# Mutating a nanobody against a phosphohistidine phosphatase

The target was the phosphohistidine phosphatase of Candidatus Marinarcus aquaticus: MMLELFLIRHAKSSWKDLTLDDFERPLNKRGKYSALFMSEKLLKKAAIPDMILCSPAKRAKATSKPFCKTLKVSNIHFDPLIYEASMHDLYTMIKQISPSHKKVFLIGHNPELNALAYELVQHQENIPTCGIVHIQFHTQLWENVTQECAKKVNFYFPKQYNDFFDYF

The starting binder was a 118-residue nanobody: QVQLVESGGGLVQAGGSLRLSCAASGSTFSLFAMGWYRQAPGKQRDFLAVILLDGDTEYADSVKGRFTISRDNAKNTAYLQMNSLKVEDTAVYYCAAGPDSRNSRAYWGQGTQVTVSS

Predicted starting complex, target first:
């Protein structure tokens, strides 16, 4: 019995308006495409989550939309804590997930996603925008997840794929 | 707190080139996205280009291929290389620094005039 966590960094932001509050910063054109592209790659892998936990920041919400649409997922929760989280806050949040959910996406921000991926599975690489770290835990309860039962399954990111560049 | 000073503006003939500089002081420059904007009389301020902390860039369609943004973190300076200038490029050019962090405050320079004559 395994639990699965996908750590997803929001897609690339637009800096066309530097006067925006950070919370309101939208995706740029590449970011919108990246989110769609990666959602289709996850569909091909049959990576369909039971629940999505997402930052309510505009860029994270926008990143989640292609994932919800492509993967036909309606169980998405926007938690303000994710926007200002420390790595510890995210770790605590993960431990509170209901055991009825076995495959969970967490759409958030760096540097705390980098820190959490390192803490759980010693992932040292920077997670680029719309990058995804896939983690499995050998336990049945989220409250019991630790590095001792964690395994990095894979690391996906847009520039890893040759056909990502066909659109540019 | 960041102070930005633009330089390099002036009069240039159409088809010519100018390089604008934006010198930053008062804070760690490497923590900011740097952008260039312009405003012609009676018009709204237009986005031109931005360069992020990691060196990624984005350009307005109207200047892509003609303008190049760059940064030198050691000199706390951002640059805008403007080639193939047109009369329509006549405007006051502004440098801006925006936080890459979850701090929303942006900083603006005072502007430098660029005039392109036919």
């Amino acid at each position: 019995m395994m639990l699965e966590l996908f750590l997803i960094r929001h897609a690339k932001s637009s800096w066309k308006d530097l006067t925006l509050d950070d919370f309101e910063r939208p995706l740029n054109k590449r970011g919108k495409y990246s989110a769609l592209f990666m959602s289709e790659k996850l569909l091909k892998k049959a990576a369909i989550p039971d629940m999505i936990l997402c930052s309510p920041a505009k860029r994270a919400k926008a990143t989640s939309k292609p994932f919800c649409k492509t993967l036909k997922v309606s169980n998405i929760h926007f938690d303000p804590l994710i926007y200002e989280a420390s790595m510890h806050d995210l770790y605590t949040m993960i431990k509170q997930i209901s055991p009825s959910h076995k495959k969970v996406f967490l759409i958030g921000h760096n540097p705390e996603l980098n820190a959490l991926a390192y803490e759980l599975v010693q992932h040292q690489e920077n997670i680029p925008t719309c990058g995804i770290v896939h983690i499995q835990f050998h336990t049945q309860l989220w409250e019991n997840v630790t590095q001792e039962c964690a395994k990095k399954v894979n690391f996906y990111f847009p520039k890893q794929y040759n056909d990502f560049f066909d659109y540019f | 707190q960041v102070q930005l000073v633009e330089s390099g503006g002036g009069l240039v003939q159409a088809g010519g080139s100018l390089r604008l500089s934006c010198a930053a002081s008062g804070s760690t420059f490497s923590l900011f996205a740097m952008g260039w904007y312009r405003q012609a009389p009676g018009k709204q301020r237009d986005f031109l280009a931005v360069i992020l902390l990691d060196g990624d860039t984005e350009y307005a369609d109207s200047v892509k291929g003609r303008f190049t943004i760059s940064r030198d973190n050691a000199k706390n300076t951002a640059y805008l290389q403007m080639n193939s200038l047109k009369v329509e490029d006549t405007a006051v050019y502004y440098c801006a620094a925006g936080p890459d962090s979850r701090n929303s405050r942006a900083y603006w320079g005072q502007g430098t005039q660029v005039t392109v004559s036919s």

The target site combined loop residues, including Lys12, Trp15, Leu18 and Arg25, with strand residues such as Arg9 and helix residues such as Asp22, Arg30, Arg59 and Lys159. Numbering is sequential along each chain, without an antibody scheme.

All structures and outcomes here were computed, and none was measured. Each mutant was compared with the best design up to that point, which I'll call the reference.

## Glu58Arg

The starting design had no reliable placement on the target, so the contacts of its CDR2 residue Glu58 were unknown. Under Glu58Arg, predicted binding was worse. The mutant could not be placed reliably either, leaving no structural explanation.

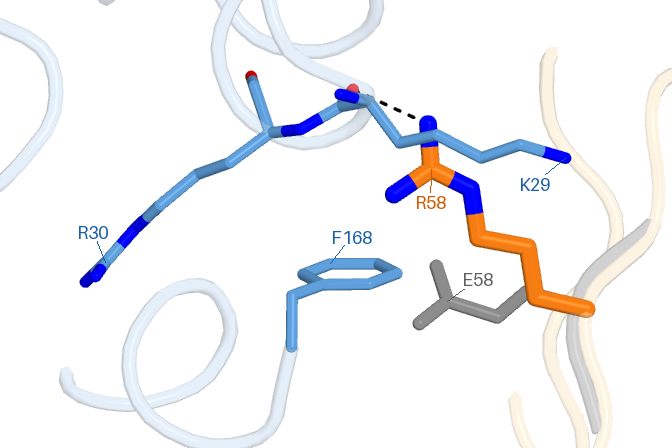
Glu58Arg near target Lys29, Arg30 and Phe168, with the old side chain overlaid in gray, the new one orange and target residues blue. Throughout, dashed lines are the polar contacts of just the one model drawn; a bond that most other predictions lack is treated as absent in the text.

## Gly35Arg

Gly35Arg put a long, charged side chain at a CDR1 position with no known partners. The model suggested lower affinity than before. The pose remained uncertain, although arginine is generally hard to fit where glycine stood.

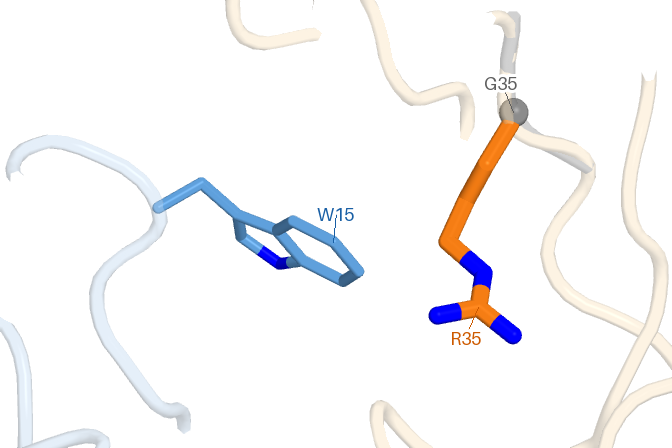
Gly35Arg, shown with target Trp15.

## Val50Gly and Pro99Val

Val50Gly removed a CDR2 side chain, while Pro99Val loosened the CDR3 backbone. Neither old residue had assignable contacts. The computed result was a loss relative to the reference. With no dependable pose, I couldn't blame either mutation individually.

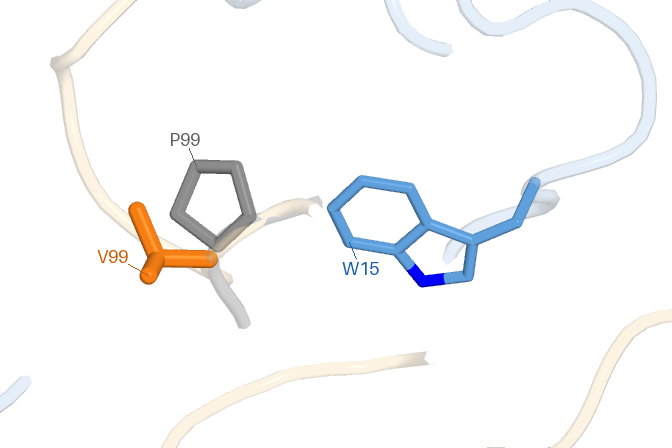
Pro99Val, shown with target Trp15.

## Asp100Gly

Asp100Gly took a negative charge out of CDR3, at a position whose contacts were also unresolved. With it, binding was expected to stay about the same. The placement was still unclear, and the mutation was not kept.

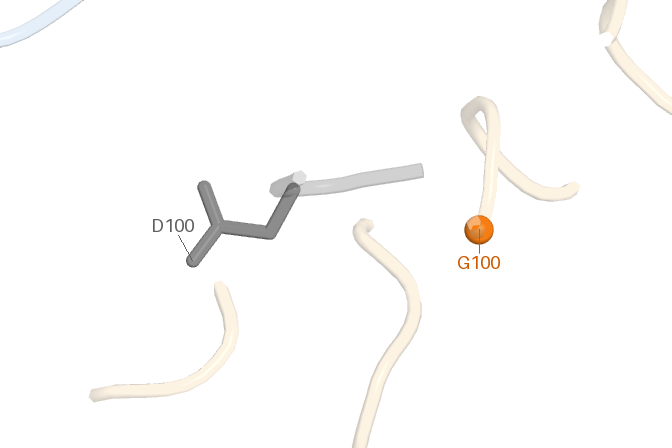
Asp100Gly, with no target residue near enough to draw.

## Val50Ile and Asp56Leu

Val50Ile and Asp56Leu made CDR2 more hydrophobic at positions with no established partners. This mutant was predicted to bind less well than the reference. Its pose was too uncertain to show why.

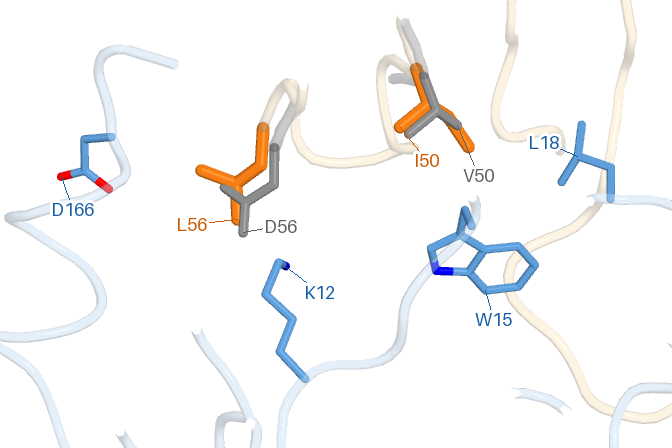
Val50Ile and Asp56Leu, with target Lys12, Trp15, Leu18 and Asp166.

## Ala96Lys

Ala96Lys replaced a small residue at the base of CDR3, its contacts likewise unknown. Modelled binding was worse. No trustworthy pose emerged, though this was another added positive charge that fared poorly, perhaps because the site was already basic.

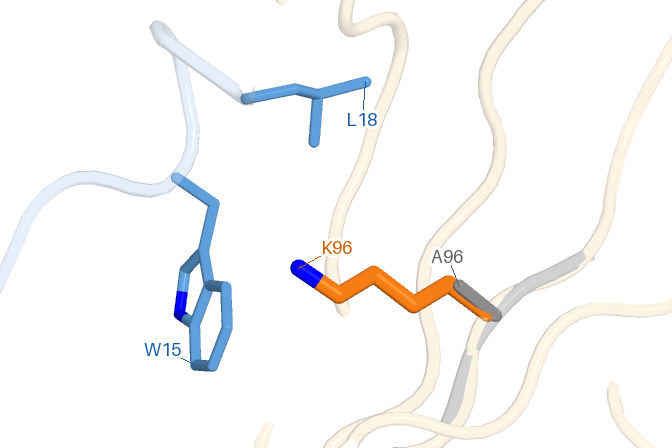
Ala96Lys, with target Trp15 and Leu18.

## Pro99Tyr

Pro99Tyr put an aromatic ring in place of the CDR3 proline, which still had no assignable contacts. The model left affinity about where it was, so the starting design remained the reference. Tyr99 only grazed target Trp15, apparently too lightly to matter.

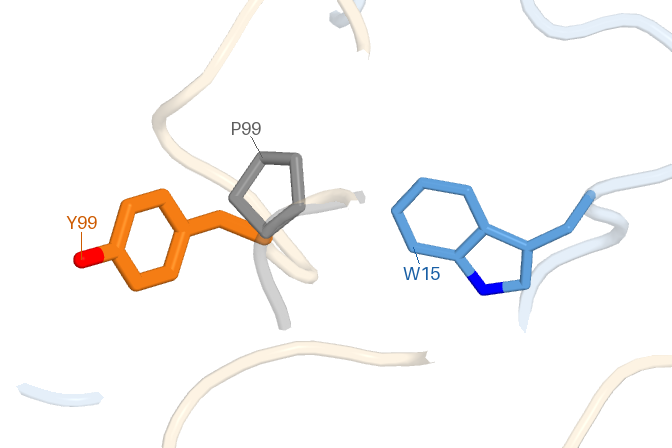
Pro99Tyr, shown with target Trp15.

## Phe32Asp and Thr57Glu

Phe32Asp in CDR1 and Thr57Glu in CDR2 introduced acids where the old contacts were unknown. The predicted result was a gain, and this mutant became the reference.

Neither new side chain held a steady contact with the target. Extra negative charge may have suited the basic site from a distance, but the two mutations were never tested separately.

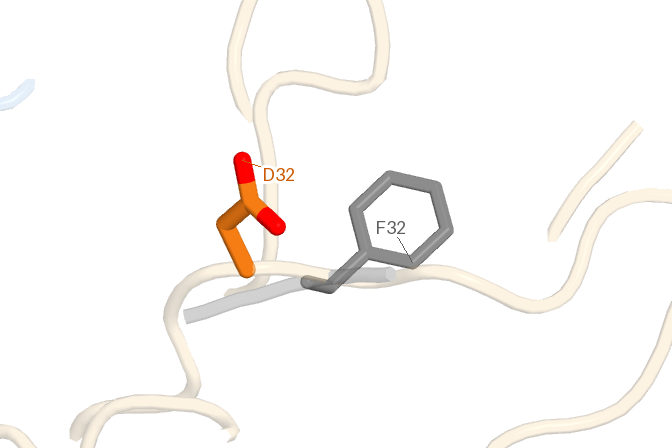
Phe32Asp, with no target residue in drawing range.

## Pro99Leu

In the new reference, binder Pro99 rested against target Trp15. With Pro99Leu, binding was expected to improve, and the mutation was carried forward.

Leu99 only brushed Trp15, but binder Asp100 gained salt bridges to target Arg9 and Arg59, and binder Arg102 settled against target Glu84. The benefit probably came through these neighbours, perhaps because losing proline let CDR3 rearrange in this background.

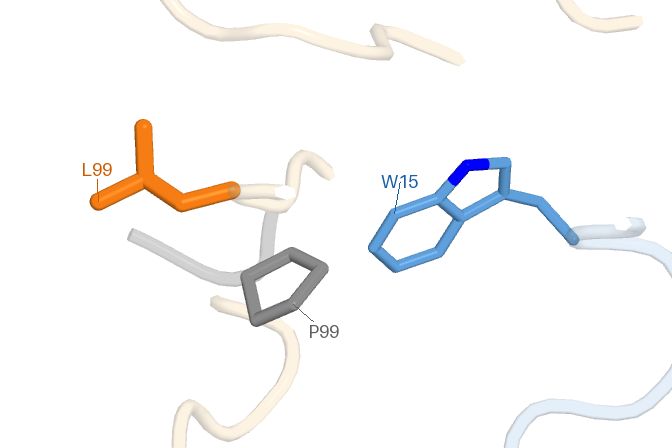
Pro99Leu, shown with target Trp15.

## Leu31Phe, Gly98Val and Ala106Val

Leu31Phe changed a CDR1 residue with no lasting target contact. In CDR3, Gly98Val replaced a glycine that skimmed target Trp15, and Ala106Val an alanine lying against target Leu18. The mutant was predicted to bind less well and was dropped.

Phe31 found no partner, Val98 packed against Trp15, and Val106 stayed on Leu18. The pose shifted, bringing binder Val50 and Ser101 onto Trp15 and binder Asp56 against target Lys12. However, salt bridges were lost from binder Asp54 and Asp56 to target Lys159, and from binder Asp100 to target Arg9. Those losses may have outweighed the extra packing.

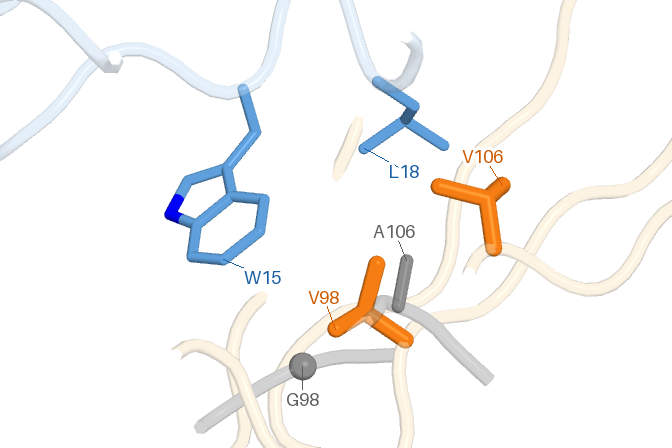
Gly98Val and Ala106Val, with target Trp15 and Leu18.

## Leu53Ser and Ala106Val

Leu53Ser replaced a CDR2 leucine with no steady partner, while Ala106Val again enlarged the residue on target Leu18. Under this pair, predicted binding was better, and both entered the reference.

Ser53 made no stable contact, and Val106 kept the Leu18 packing. Binder Asp100 traded its salt bridge with target Arg9 for a hydrogen bond to target Ser13, and binder Ser104 gained one to target Asp22. Valine plausibly covered the leucine better than alanine had, but neither mutation was isolated.

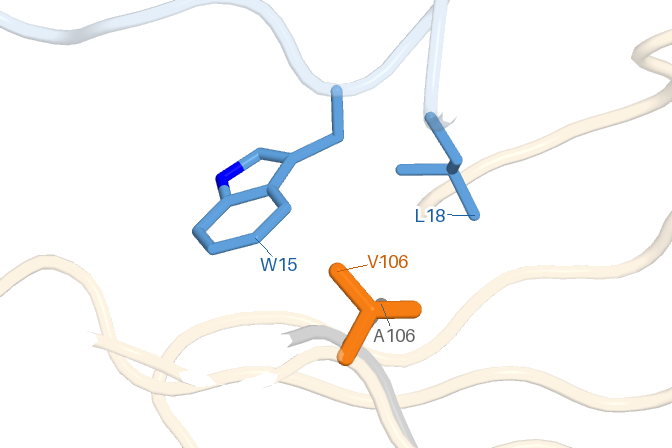
Ala106Val, with target Trp15 and Leu18.

## Thr28Ser and Gly98Val

Thr28Ser trimmed a CDR1 residue that had no regular target contact, and Gly98Val again replaced the glycine grazing target Trp15. The model suggested lower affinity, so neither was kept.

Ser28 stayed unengaged, while Val98 and binder Ser104 packed against Trp15. Binder Asp32 gained a salt bridge to target Arg9, and binder Asp54 a backbone hydrogen bond to target Lys159. Against these gains, binder Asp100 lost its salt bridge to target Arg25. The contacts did not clearly explain the result.

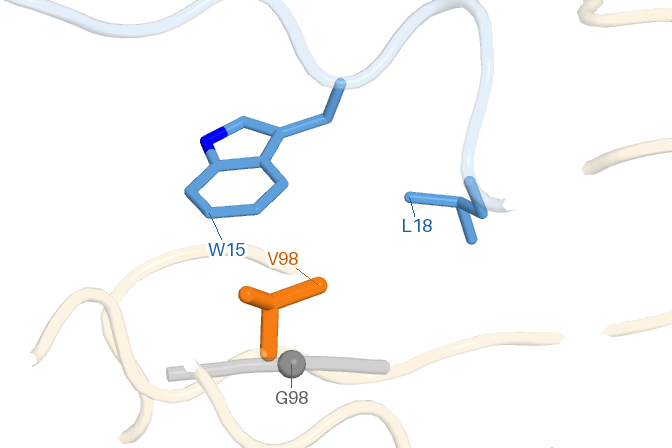
Gly98Val, with target Trp15 and Leu18.

## Leu52Asp, Gly98Val and Leu99Ala

Leu52Asp changed a CDR2 leucine that lay against target Lys12. Gly98Val and Leu99Ala changed residues lightly touching target Trp15, with Leu99 also brushing target Arg25. The computed result was a gain, and all three were carried forward.

Asp52 formed a salt bridge with Lys12, Val98 packed against Trp15, and Ala99 had no steady contact. The binder shifted, bringing its Asp32 and Val50 onto Trp15 and switching its Asp54 salt bridge from target Lys159 to Arg9. Binder Asp100 let go of target Ser13 and Trp15.

Giving the lysine a charged partner was a plausible source of the gain, though it wasn't tested alone. Gly98Val had also appeared in two losing mutants, so its packing was evidently no guarantee.

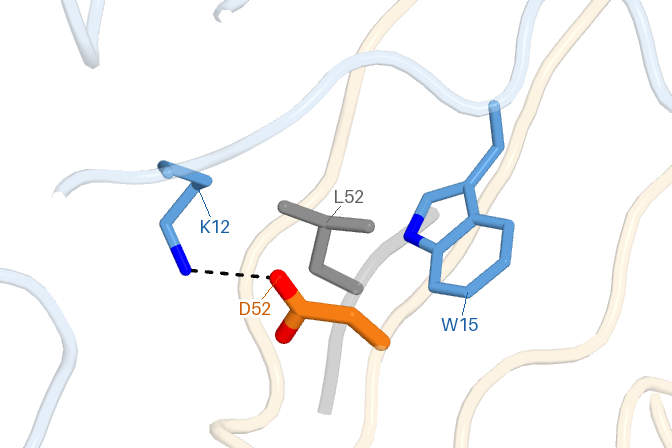
Leu52Asp, with target Lys12 and Trp15.

## Thr28Ser and Asp100Arg

Thr28Ser and Asp100Arg changed two residues that lacked steady target contacts in this reference. The mutant was predicted to bind far less well and was discarded.

Neither new residue engaged the target. Binder Asp54 lost its hydrogen bond to the backbone of target Thr129, and binder Glu58 gave up its hydrogen bond and packing with target Asn28, leaning on target Lys16 instead. Reversing a charge near a basic site was my main suspect, but Thr28Ser, present in an earlier loss too, couldn't be cleared.

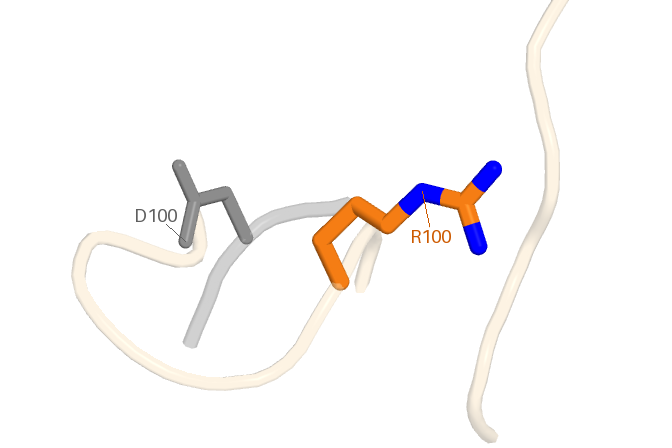
Asp100Arg, with no target residue close enough to show.

## Arg105Glu

Arg105Glu reversed the charge of a CDR3 residue with no stable target partner. Binding was expected to stay about the same, and the reference stood. Glu105 found no partner either, suggesting that added negative charge did not help everywhere.

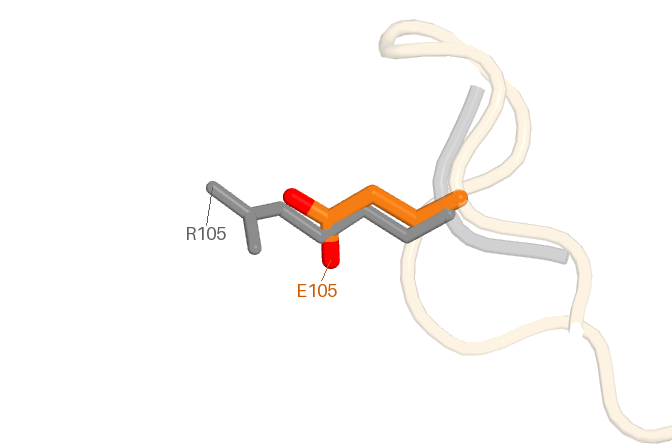
Arg105Glu, with no target residue near enough to appear.

## The resulting design

The best design carried Phe32Asp, Leu52Asp, Leu53Ser, Thr57Glu, Gly98Val, Pro99Ala (by way of leucine) and Ala106Val. It had a confidently modelled interface and was predicted to bind far better than the start.

Its sequence was: QVQLVESGGGLVQAGGSLRLSCAASGSTFSLDAMGWYRQAPGKQRDFLAVIDSDGDEEYADSVKGRFTISRDNAKNTAYLQMNSLKVEDTAVYYCAAVADSRNSRVYWGQGTQVTVSS

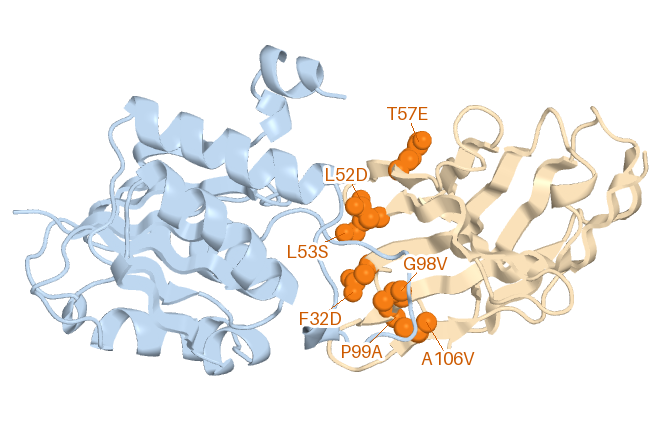
The whole final complex, with the target pale blue, the binder pale orange and mutated side chains as orange spheres.

## What this target wants

The predictions favored an acidic CDR2 facing the target's basic residues. Binder Asp52 paired with target Lys12, Asp54 with Arg9 and Lys12, and Asp56 with Lys12, Arg30 and Lys159. Binder Asp54 also hydrogen-bonded to target Asn126 and the Thr129 backbone, and binder Glu58 to target Asn28.

They also favored close packing around two hydrophobic loop residues. Target Trp15 was met by compact binder side chains: Asp32, Ala33, Val50, Val98 and Ser101. Target Leu18 was covered by binder Val106 and the framework aromatics Tyr37 and Trp108.

One positive charge was well connected. Binder Arg102 formed a salt bridge with target Glu112 and hydrogen bonds to the backbones of target Tyr83 and Asn110, despite lying near target Arg59. Like several of these residues, it was never mutated, so its importance was inferred from contacts.

On these predictions, I'd keep acids at binder positions 52, 54, 56 and 58, small side chains around target Trp15 and hydrophobic cover on target Leu18. I'd avoid new arginines or lysines at 35, 58, 96 and 100, and be wary of extra packing that costs salt bridges.